The target was the flagellar protein FliT from a Burkholderiaceae bacterium, possibly a single domain of it, with the sequence: MPVFEDASDPGAPILGQYREIESAAAVMLQAARAGDWARVARIEHAIRELATRLDGADPLRRLDPGQRRERLRIVRRLLSIDAEVRHLADPASLQLDRLFALPRAAGGPLAGAA

The starting binder was an antibody Fv, comprising the variable domains of a heavy chain (HC) and a light chain (LC): VH: QVQLVQSGAEVKKPGSSVKVSCKASGGTSRIRVISWVRQAPGQGLEWMGWILFNLGIENYAQKFQGRVIITADESSNTAYMELNSLKSEDTAVYYCAKLHSSYDSDRDGYSVTVFHIWGQGTMVTVSS VL: DIVLTQTPLSLPVSLGDQASISCRSSQSLVNSNGNNSLHWYLQKPGQSPKLLIYKASDRYSGVPDRFSGSGSGTDFTLKISRVEAEDLGVYFCSQFLNPRHATFGAGTKLELK

Computed backbone of the complex, before any changes:
Amino acid sequence: MPVFEDASDPGAPILGQYREIESAAAVMLQAARAGDWARVARIEHAIRELATRLDGADPLRRLDPGQRRERLRIVRRLLSIDAEVRHLADPASLQLDRLFALPRAAGGPLAGAA
Amino acid sequence: QVQLVQSGAEVKKPGSSVKVSCKASGGTSRIRVISWVRQAPGQGLEWMGWILFNLGIENYAQKFQGRVIITADESSNTAYMELNSLKSEDTAVYYCAKLHSSYDSDRDGYSVTVFHIWGQGTMVTVSS
Amino acid sequence: DIVLTQTPLSLPVSLGDQASISCRSSQSLVNSNGNNSLHWYLQKPGQSPKLLIYKASDRYSGVPDRFSGSGSGTDFTLKISRVEAEDLGVYFCSQFLNPRHATFGAGTKLELK
């Protein structure tokens, strides 16, 4: 059986949630490129709700080194998507991720991990 | 041992709509992403879209944008695909499939997405 | 969209023959992790498709070793070393490089002469 939700692997459910967020963020980027800002807002809200449940120190302890690398890849992609979405929303603006403390990096995933 | 069980065959008239269900079962199954794929008689496979169960976020193939609605009910482990404004060329078997990202013990930074487990298919016939 | 071109579309064989099916992609299927996002499915008559090969060359659990996949980038091949009756059906290559959009090849029907 492919390892997607291994019951004996405490890191697999955590990584699965990061992958759901990554998939939603990819949809959000496409909505932004199409100018569908109502959809962007709904997806961003859903992502923040799920990411809040991932906040904390315990996720890092439950991931093995390979899973931590995959989480970091996802976080980097989320940051890149967020930057492009913000740029599409206001081409002249500064990137606002520094001002909003986005759940992906500010509270946990990048702290001490890179 | 996850299984996907789809609703039964349907016969529809042009201009109407169809809604196909896809229920995941098999103990404590956890469904994160369900995709829909159709196959016209004697034809190949055509991807329609997917939905993220926990987030309620769907993504549609361009061809079906505006005609397809994919939803999920996380509490019942059931996904739905509704196709509107049916035409005779929509006659097909409609499959749901559970997506899976492969991540084996090699762990050298690879991940791919596959259609892992498929439902049995639902025949939808559109005729006058 | 990424177009997958399969050849041949029909492949008549005798049992025990070697079979070879080609899938060519309109663009590279190597993802950011260095993996080929090219997969093979078999659909037997009257059944749903089933995963056969993923990442171009990895056999899914329970798939006999007479099936092998090869290739990288844009050109991929599925080989069956000795065709058995249970191998008859339609073979599809599929890509899911961009998780927003999957595509399939047109299929190759493996059938008895």

Numbering runs sequentially along each chain rather than by an antibody convention. Binder residues carry the prefix HC or LC, and unprefixed residues belong to FliT. All structures and outcomes described here were computed, and none was checked by experiment.

The site was largely helical. In the starting model, CDR-H2 lay across Glu20, Ser23, Ala24 and Val27 and extended to Arg39, Ile43, Ala46 and Leu50. CDR-H1 met Pro13, Gly16 and Glu20, CDR-H3 reached Phe4, Leu15, Arg19, Gln67 and Arg69, and CDR-L3 rested on Ala26 and Gln30. Each round applied one or more swaps to the incumbent, the best design up to that point.

After the first swap, HC S111A, predicted affinity stood about level with that of the incumbent. The hydroxyl of HC Ser111, in CDR-H3, had formed a hydrogen bond with Arg19, which alanine merely grazed. That bond was evidently worth little, perhaps because water could replace it. The serine was retained.

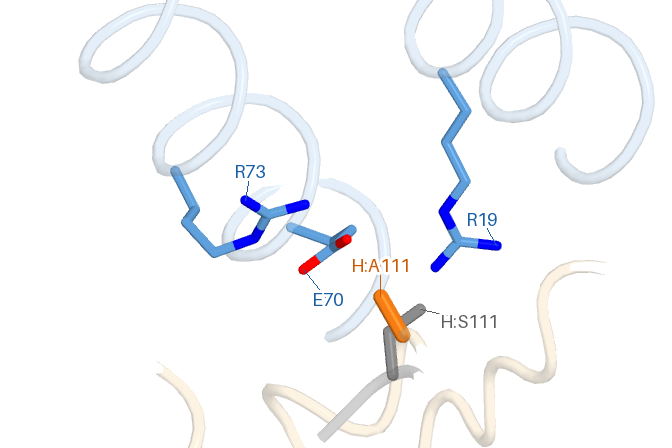
HC S111A beside Arg19, Glu70 and Arg73, with the old side chain in gray, the new one in orange and target residues in blue. The close-ups each come from a single predicted structure, whose polar contacts are dashed; the text counts only contacts that most of the models share.

Following HC S105D, FliT was expected to be bound about as well as before. Neither serine nor aspartate at this CDR-H3 position held a lasting contact, so the added charge had no apparent partner. Elsewhere, HC Leu52 gained contact with Glu20, while HC Trp50 lost Ser23 and LC Arg100 lost Ala26. The incumbent stayed.

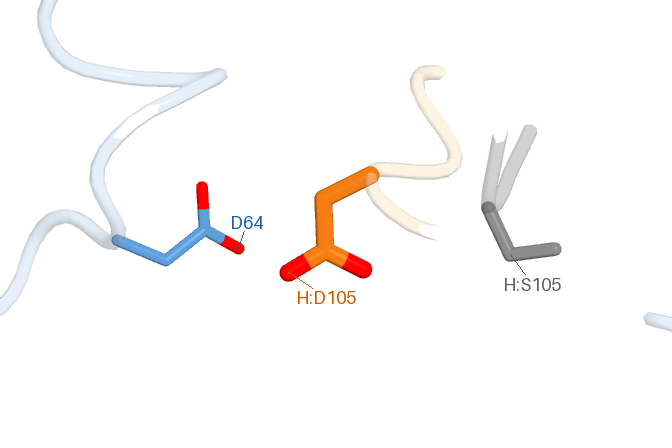
HC S105D, shown with Asp64 of the target.

With HC I57F and HC L99N together, computed affinity fell steeply. HC Ile57, in CDR-H2, had packed against the hydrophobic Val27 and Ile43, whereas HC Leu99, in CDR-H3, had made no regular target contact. The variant could not be placed reliably on FliT, leaving no new contacts to interpret. A phenyl ring may have been too large, or asparagine may have disturbed the support of CDR-H3. Both swaps were discarded.

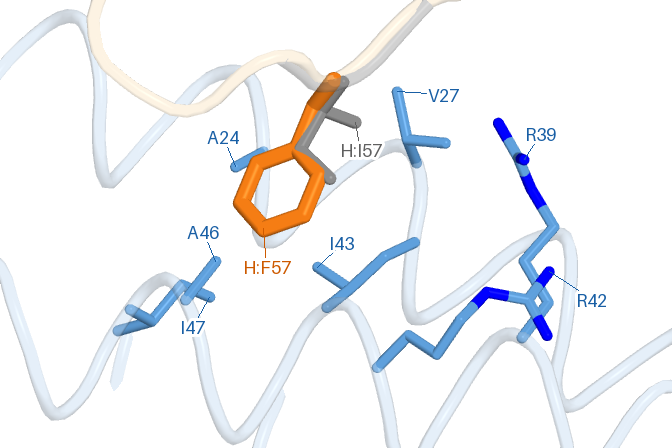
HC I57F, superimposed on the earlier design's pose, among Ala24, Val27, Arg39, Arg42, Ile43, Ala46 and Ile47.

The HC Y103L variant brought neither gain nor loss in predicted binding. HC Tyr103, in CDR-H3, had lain against Leu15 and Gln67. Leucine kept only the Leu15 contact, and HC Arg32 additionally packed against Pro13. An aliphatic side chain thus seemed an adequate substitute in this background, but the tyrosine remained.

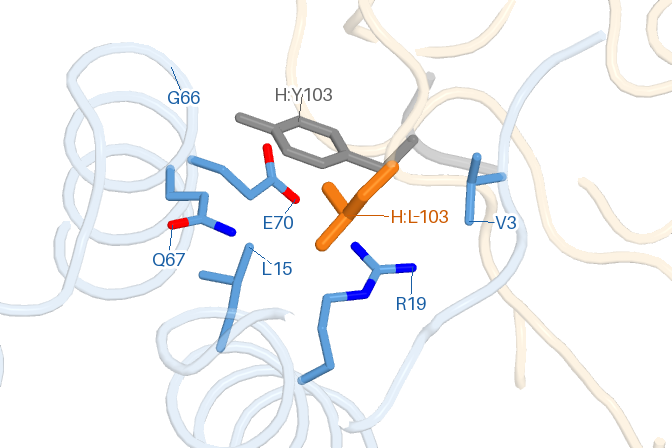
HC Y103L with Val3, Leu15, Arg19, Gly66, Gln67 and Glu70.

Modelled affinity after HC R107Q was again on a par with the incumbent's. HC Arg107, also in CDR-H3, had bonded to Arg69 through its own backbone, and glutamine made no persistent contact. Neither that hydrogen bond nor the positive charge appeared to matter much, and the swap was not adopted.

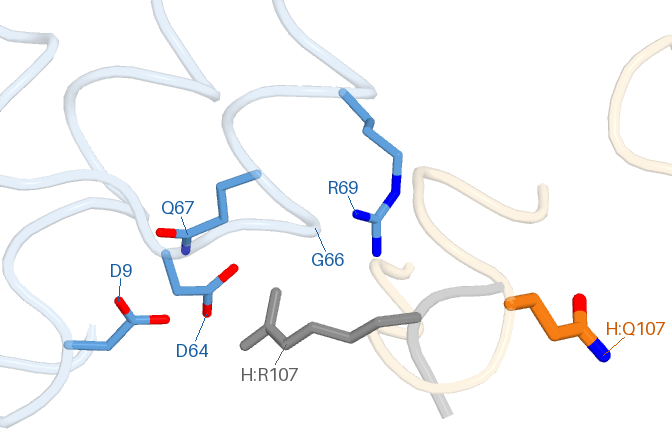
HC R107Q near Asp9, Asp64, Gly66, Gln67 and Arg69.

Following HC I31Y and LC R100N, the target was predicted to be bound better than by the incumbent. HC Ile31, in CDR-H1, had not engaged FliT, but tyrosine packed against Gly16, Arg19 and Glu20, its broad ring suiting the surface left open by a glycine. LC Arg100, in CDR-L3, had rested on Ala26 and Gln30 with its charge close to that of Arg33. Asparagine removed this likely repulsion and only brushed Ser23, Ala26 and Val27.

Nearby, HC Arg30 came to lie on Pro13 and Gln17 and HC Leu52 on Glu20, while HC Arg32 gave up its hydrogen bond to the Pro13 backbone and its packing on Gly16 and Glu20. Either swap could have produced the gain, and both were carried forward in the new incumbent.

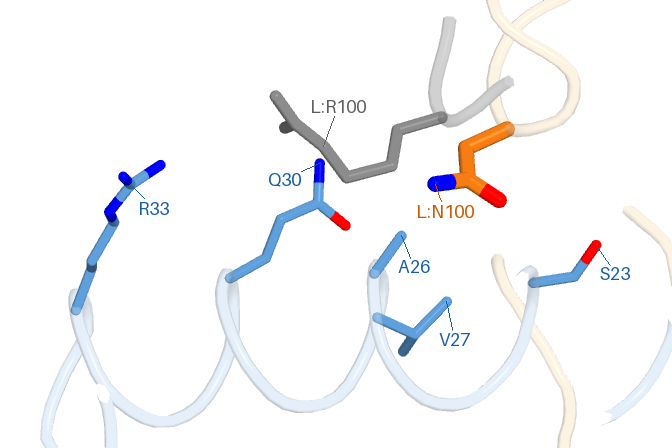
LC R100N with Ser23, Ala26, Val27, Gln30 and Arg33.

With HC L55W, predicted affinity dropped sharply. HC Leu55, in CDR-H2, had fitted among Glu20, Ala46 and Leu50. Tryptophan hydrogen-bonded to Glu20 and spread over Ala46, Glu49, Leu50 and Arg53. Although HC Ser101 gained contact with Arg19, HC Tyr31 lost it, and HC Arg30 left Pro13 and Gln17. The bulky indole probably shifted the binder at the expense of CDR-H1, so touching more residues did not mean a better fit. Leucine was kept.

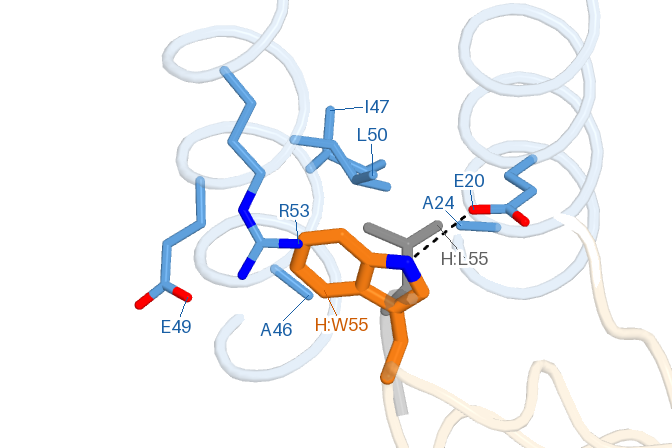
HC L55W among Glu20, Ala24, Ala46, Ile47, Glu49, Leu50 and Arg53.

The HC R30S variant was computed to bind better and became the incumbent. HC Arg30, in CDR-H1, had packed against Pro13 and Gln17, whereas serine touched Pro13 alone. The contacts do not explain the improvement. One possibility is that a long, flexible, charged side chain without an acidic partner cost more to confine than it returned.

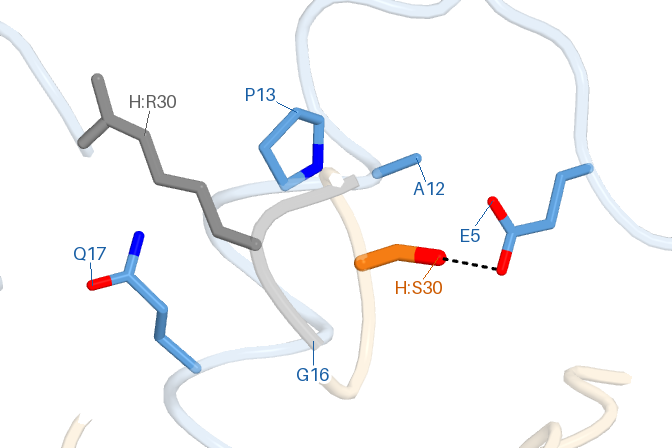
HC R30S near Glu5, Ala12, Pro13, Gly16 and Gln17.

After HC Y31Q and HC R32D, predicted affinity stood far below that of the incumbent. In that design, HC Tyr31 packed on Arg19 and Glu20 and hydrogen-bonded to Ser23, while the HC Arg32 backbone bonded to Glu20. The glutamine only skimmed Glu20, and the aspartate scarcely reached Gly16 and Glu20. A new bond from the HC Leu55 backbone to Glu20 did not compensate. Losing the ring and placing an acid beside Glu20 were both plausible causes, and the pair was rejected.

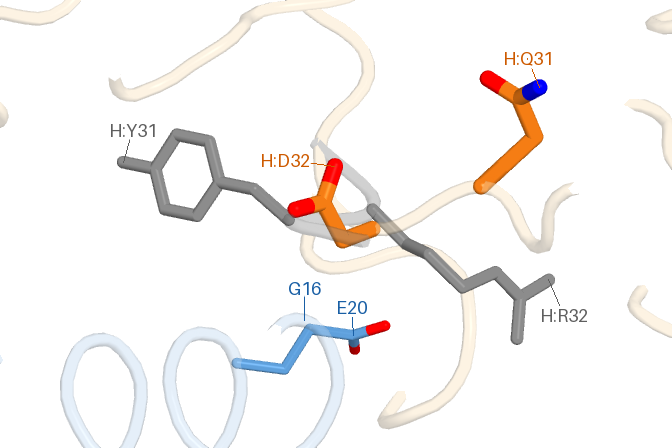
HC Y31Q and HC R32D beside Gly16 and Glu20, with the earlier binder superimposed on the new pose.

Following HC S30R and HC N54R, FliT was expected to be bound much worse. HC Ser30 had touched Pro13, and HC Asn54, in CDR-H2, had packed against Glu20 and hydrogen-bonded to it through both backbone and side chain. HC Arg54 formed a salt bridge with Glu20 instead, but both new arginines lay near the positive charge of Arg53.

HC Ile57 gained contact with Val27, yet the bonds from HC Tyr31 to Ser23 and from HC Arg32 to Glu20 disappeared, as did a salt bridge between HC Glu58 and Arg42. Repulsion and bulk probably outweighed the new ion pair. Since HC S30R also undid an earlier gain, the loss could not be assigned to HC N54R alone. Neither was kept.

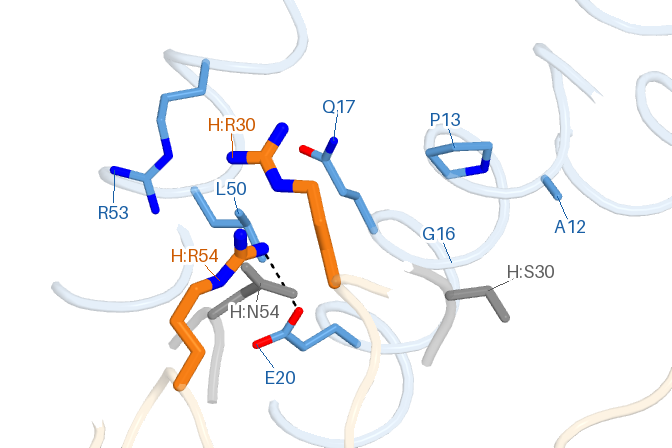
HC N54R and HC S30R with Ala12, Pro13, Gly16, Gln17, Glu20, Leu50 and Arg53.

With HC N54S, modelled affinity stayed put. Serine preserved the backbone and side-chain hydrogen bonds to Glu20 but lost the asparagine's packing, and LC Asn100 settled against Val27. A small, neutral hydrogen-bond donor therefore seemed sufficient here. The incumbent kept its asparagine.

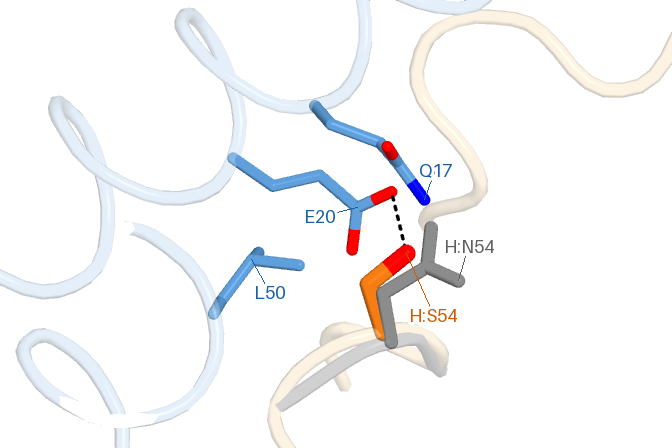
HC N54S beside Gln17, Glu20 and Leu50.

The LC Y60F variant was likewise predicted to bind no better and no worse. LC Tyr60, in CDR-L2, had packed on Phe4 near the target's N-terminus, and phenylalanine covered Pro2 and Val3 as well. HC Tyr103 meanwhile lost its packing and hydrogen bond with Gln67. The hydroxyl at LC position 60 appeared dispensable on this nonpolar stretch, but the swap was not taken up.

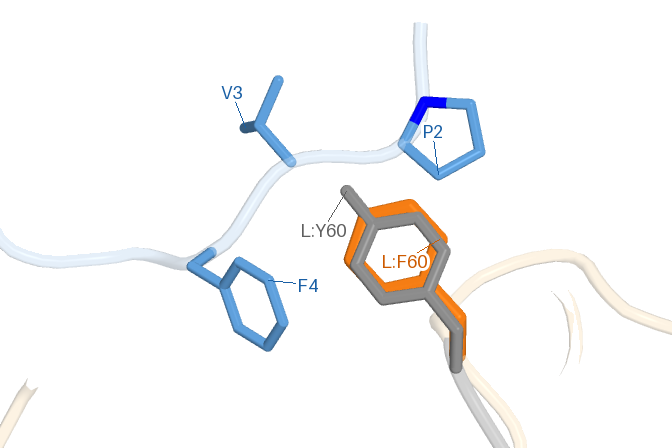
LC Y60F against Pro2, Val3 and Phe4.

Computed affinity after HC S102D was roughly level with the incumbent's. Neither residue at this CDR-H3 position maintained contact with FliT, which presumably left the new charge with little to act on. Serine remained.

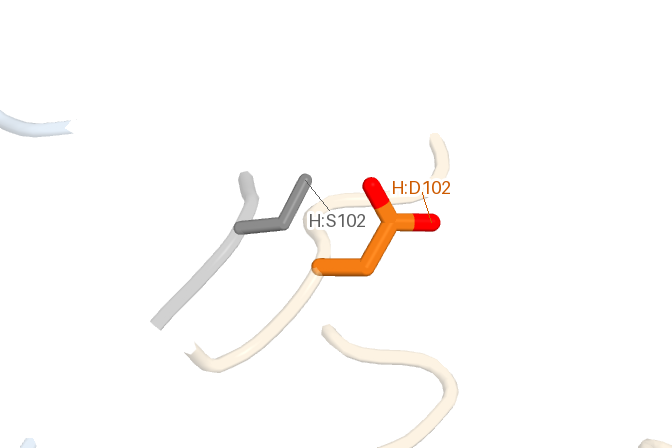
HC S102D, with no target residue near enough to be drawn.

Following HC L55M and HC Y103L, the target was predicted to be bound worse. Methionine kept the contacts of HC Leu55 with Glu20, Ala46 and Leu50 and added Ala24 and Ile47. HC Tyr103 had by now packed on Leu15, Gly66, Gln67 and Glu70 and bonded to the backbones of Gly66 and Gln67, whereas leucine touched only Phe4. HC Y103L had been neutral earlier, when the tyrosine did less, so it may have cost more here, although the more flexible methionine could equally have been responsible. Both were dropped.

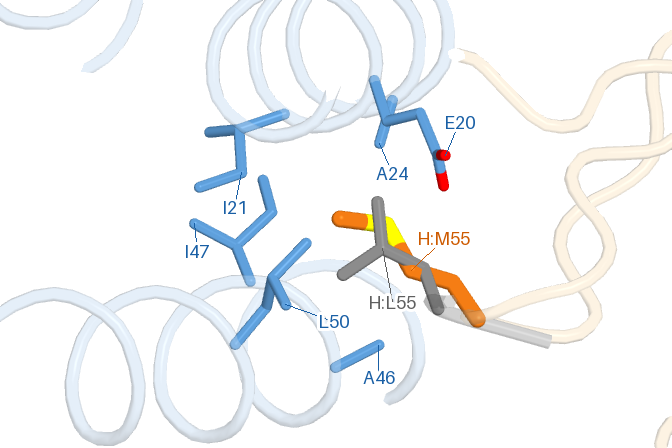
HC L55M among Glu20, Ile21, Ala24, Ala46, Ile47 and Leu50.

With HC H100E and HC Y110E, both in CDR-H3, expected affinity decreased. HC Glu100 packed on Phe4 as the histidine had, but brought its charge close to Glu5. HC Tyr110 had made no stable contact, while its replacement pressed against the similarly charged Glu70. HC Lys98 lost its salt bridge with Glu5, and HC Tyr103 lost Glu70 while gaining a main-chain hydrogen bond with Val3. Repulsion at either or both positions was the likely cause, and the incumbent stood.

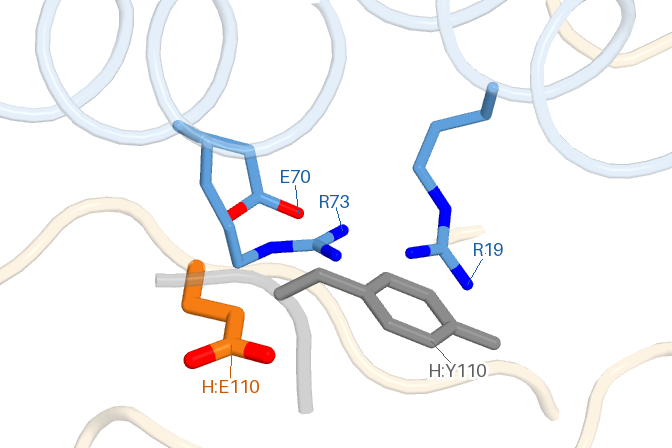
HC Y110E near Arg19, Glu70 and Arg73.

The best design overall thus carried HC R30S, HC I31Y and LC R100N. It was predicted to bind far better than the starting Fv, through a confidently modelled interface, and its sequence was: VH: QVQLVQSGAEVKKPGSSVKVSCKASGGTSSYRVISWVRQAPGQGLEWMGWILFNLGIENYAQKFQGRVIITADESSNTAYMELNSLKSEDTAVYYCAKLHSSYDSDRDGYSVTVFHIWGQGTMVTVSS VL: DIVLTQTPLSLPVSLGDQASISCRSSQSLVNSNGNNSLHWYLQKPGQSPKLLIYKASDRYSGVPDRFSGSGSGTDFTLKISRVEAEDLGVYFCSQFLNPNHATFGAGTKLELK

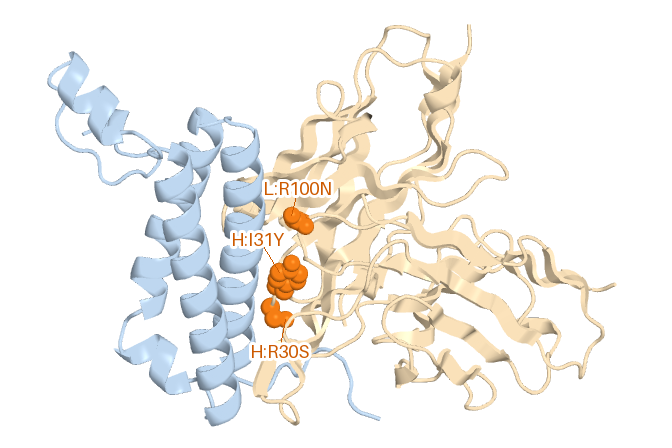
The final complex, with FliT in pale blue, the binder in pale orange and side chains that differ from the start as orange spheres.

Taken together, the predictions favored an interface centered on Glu20 and its helix. The preferred arrangement had a small residue at HC 30, tyrosine at HC 31 against Arg19, Glu20 and Ser23, the HC Arg32 backbone bonded to Glu20, and asparagine or serine at HC 54. Medium-sized aliphatic side chains, HC Leu55 and HC Ile57, suited the patch around Ile43, Ala46 and Leu50. A neutral residue at LC 100 accompanied a gain, although it was never tested apart from HC Tyr31.

The favored model also paired HC Glu58 with Arg39 and Arg42 and HC Lys98 with Glu5, and laid HC Tyr103 along Gly66, Gln67 and Glu70. It enclosed Phe4 with HC His100, Val114 and His116 and LC Leu51, Tyr54 and Tyr60, the last replaceable by phenylalanine. The swaps tried at HC 102, 105, 107 and 111 made little difference. The predictions weighed against tryptophan at HC 55 and, less certainly because the swaps came in pairs, against phenylalanine at HC 57, positive charge near Arg53, and acidic side chains beside Glu5, Glu20 or Glu70.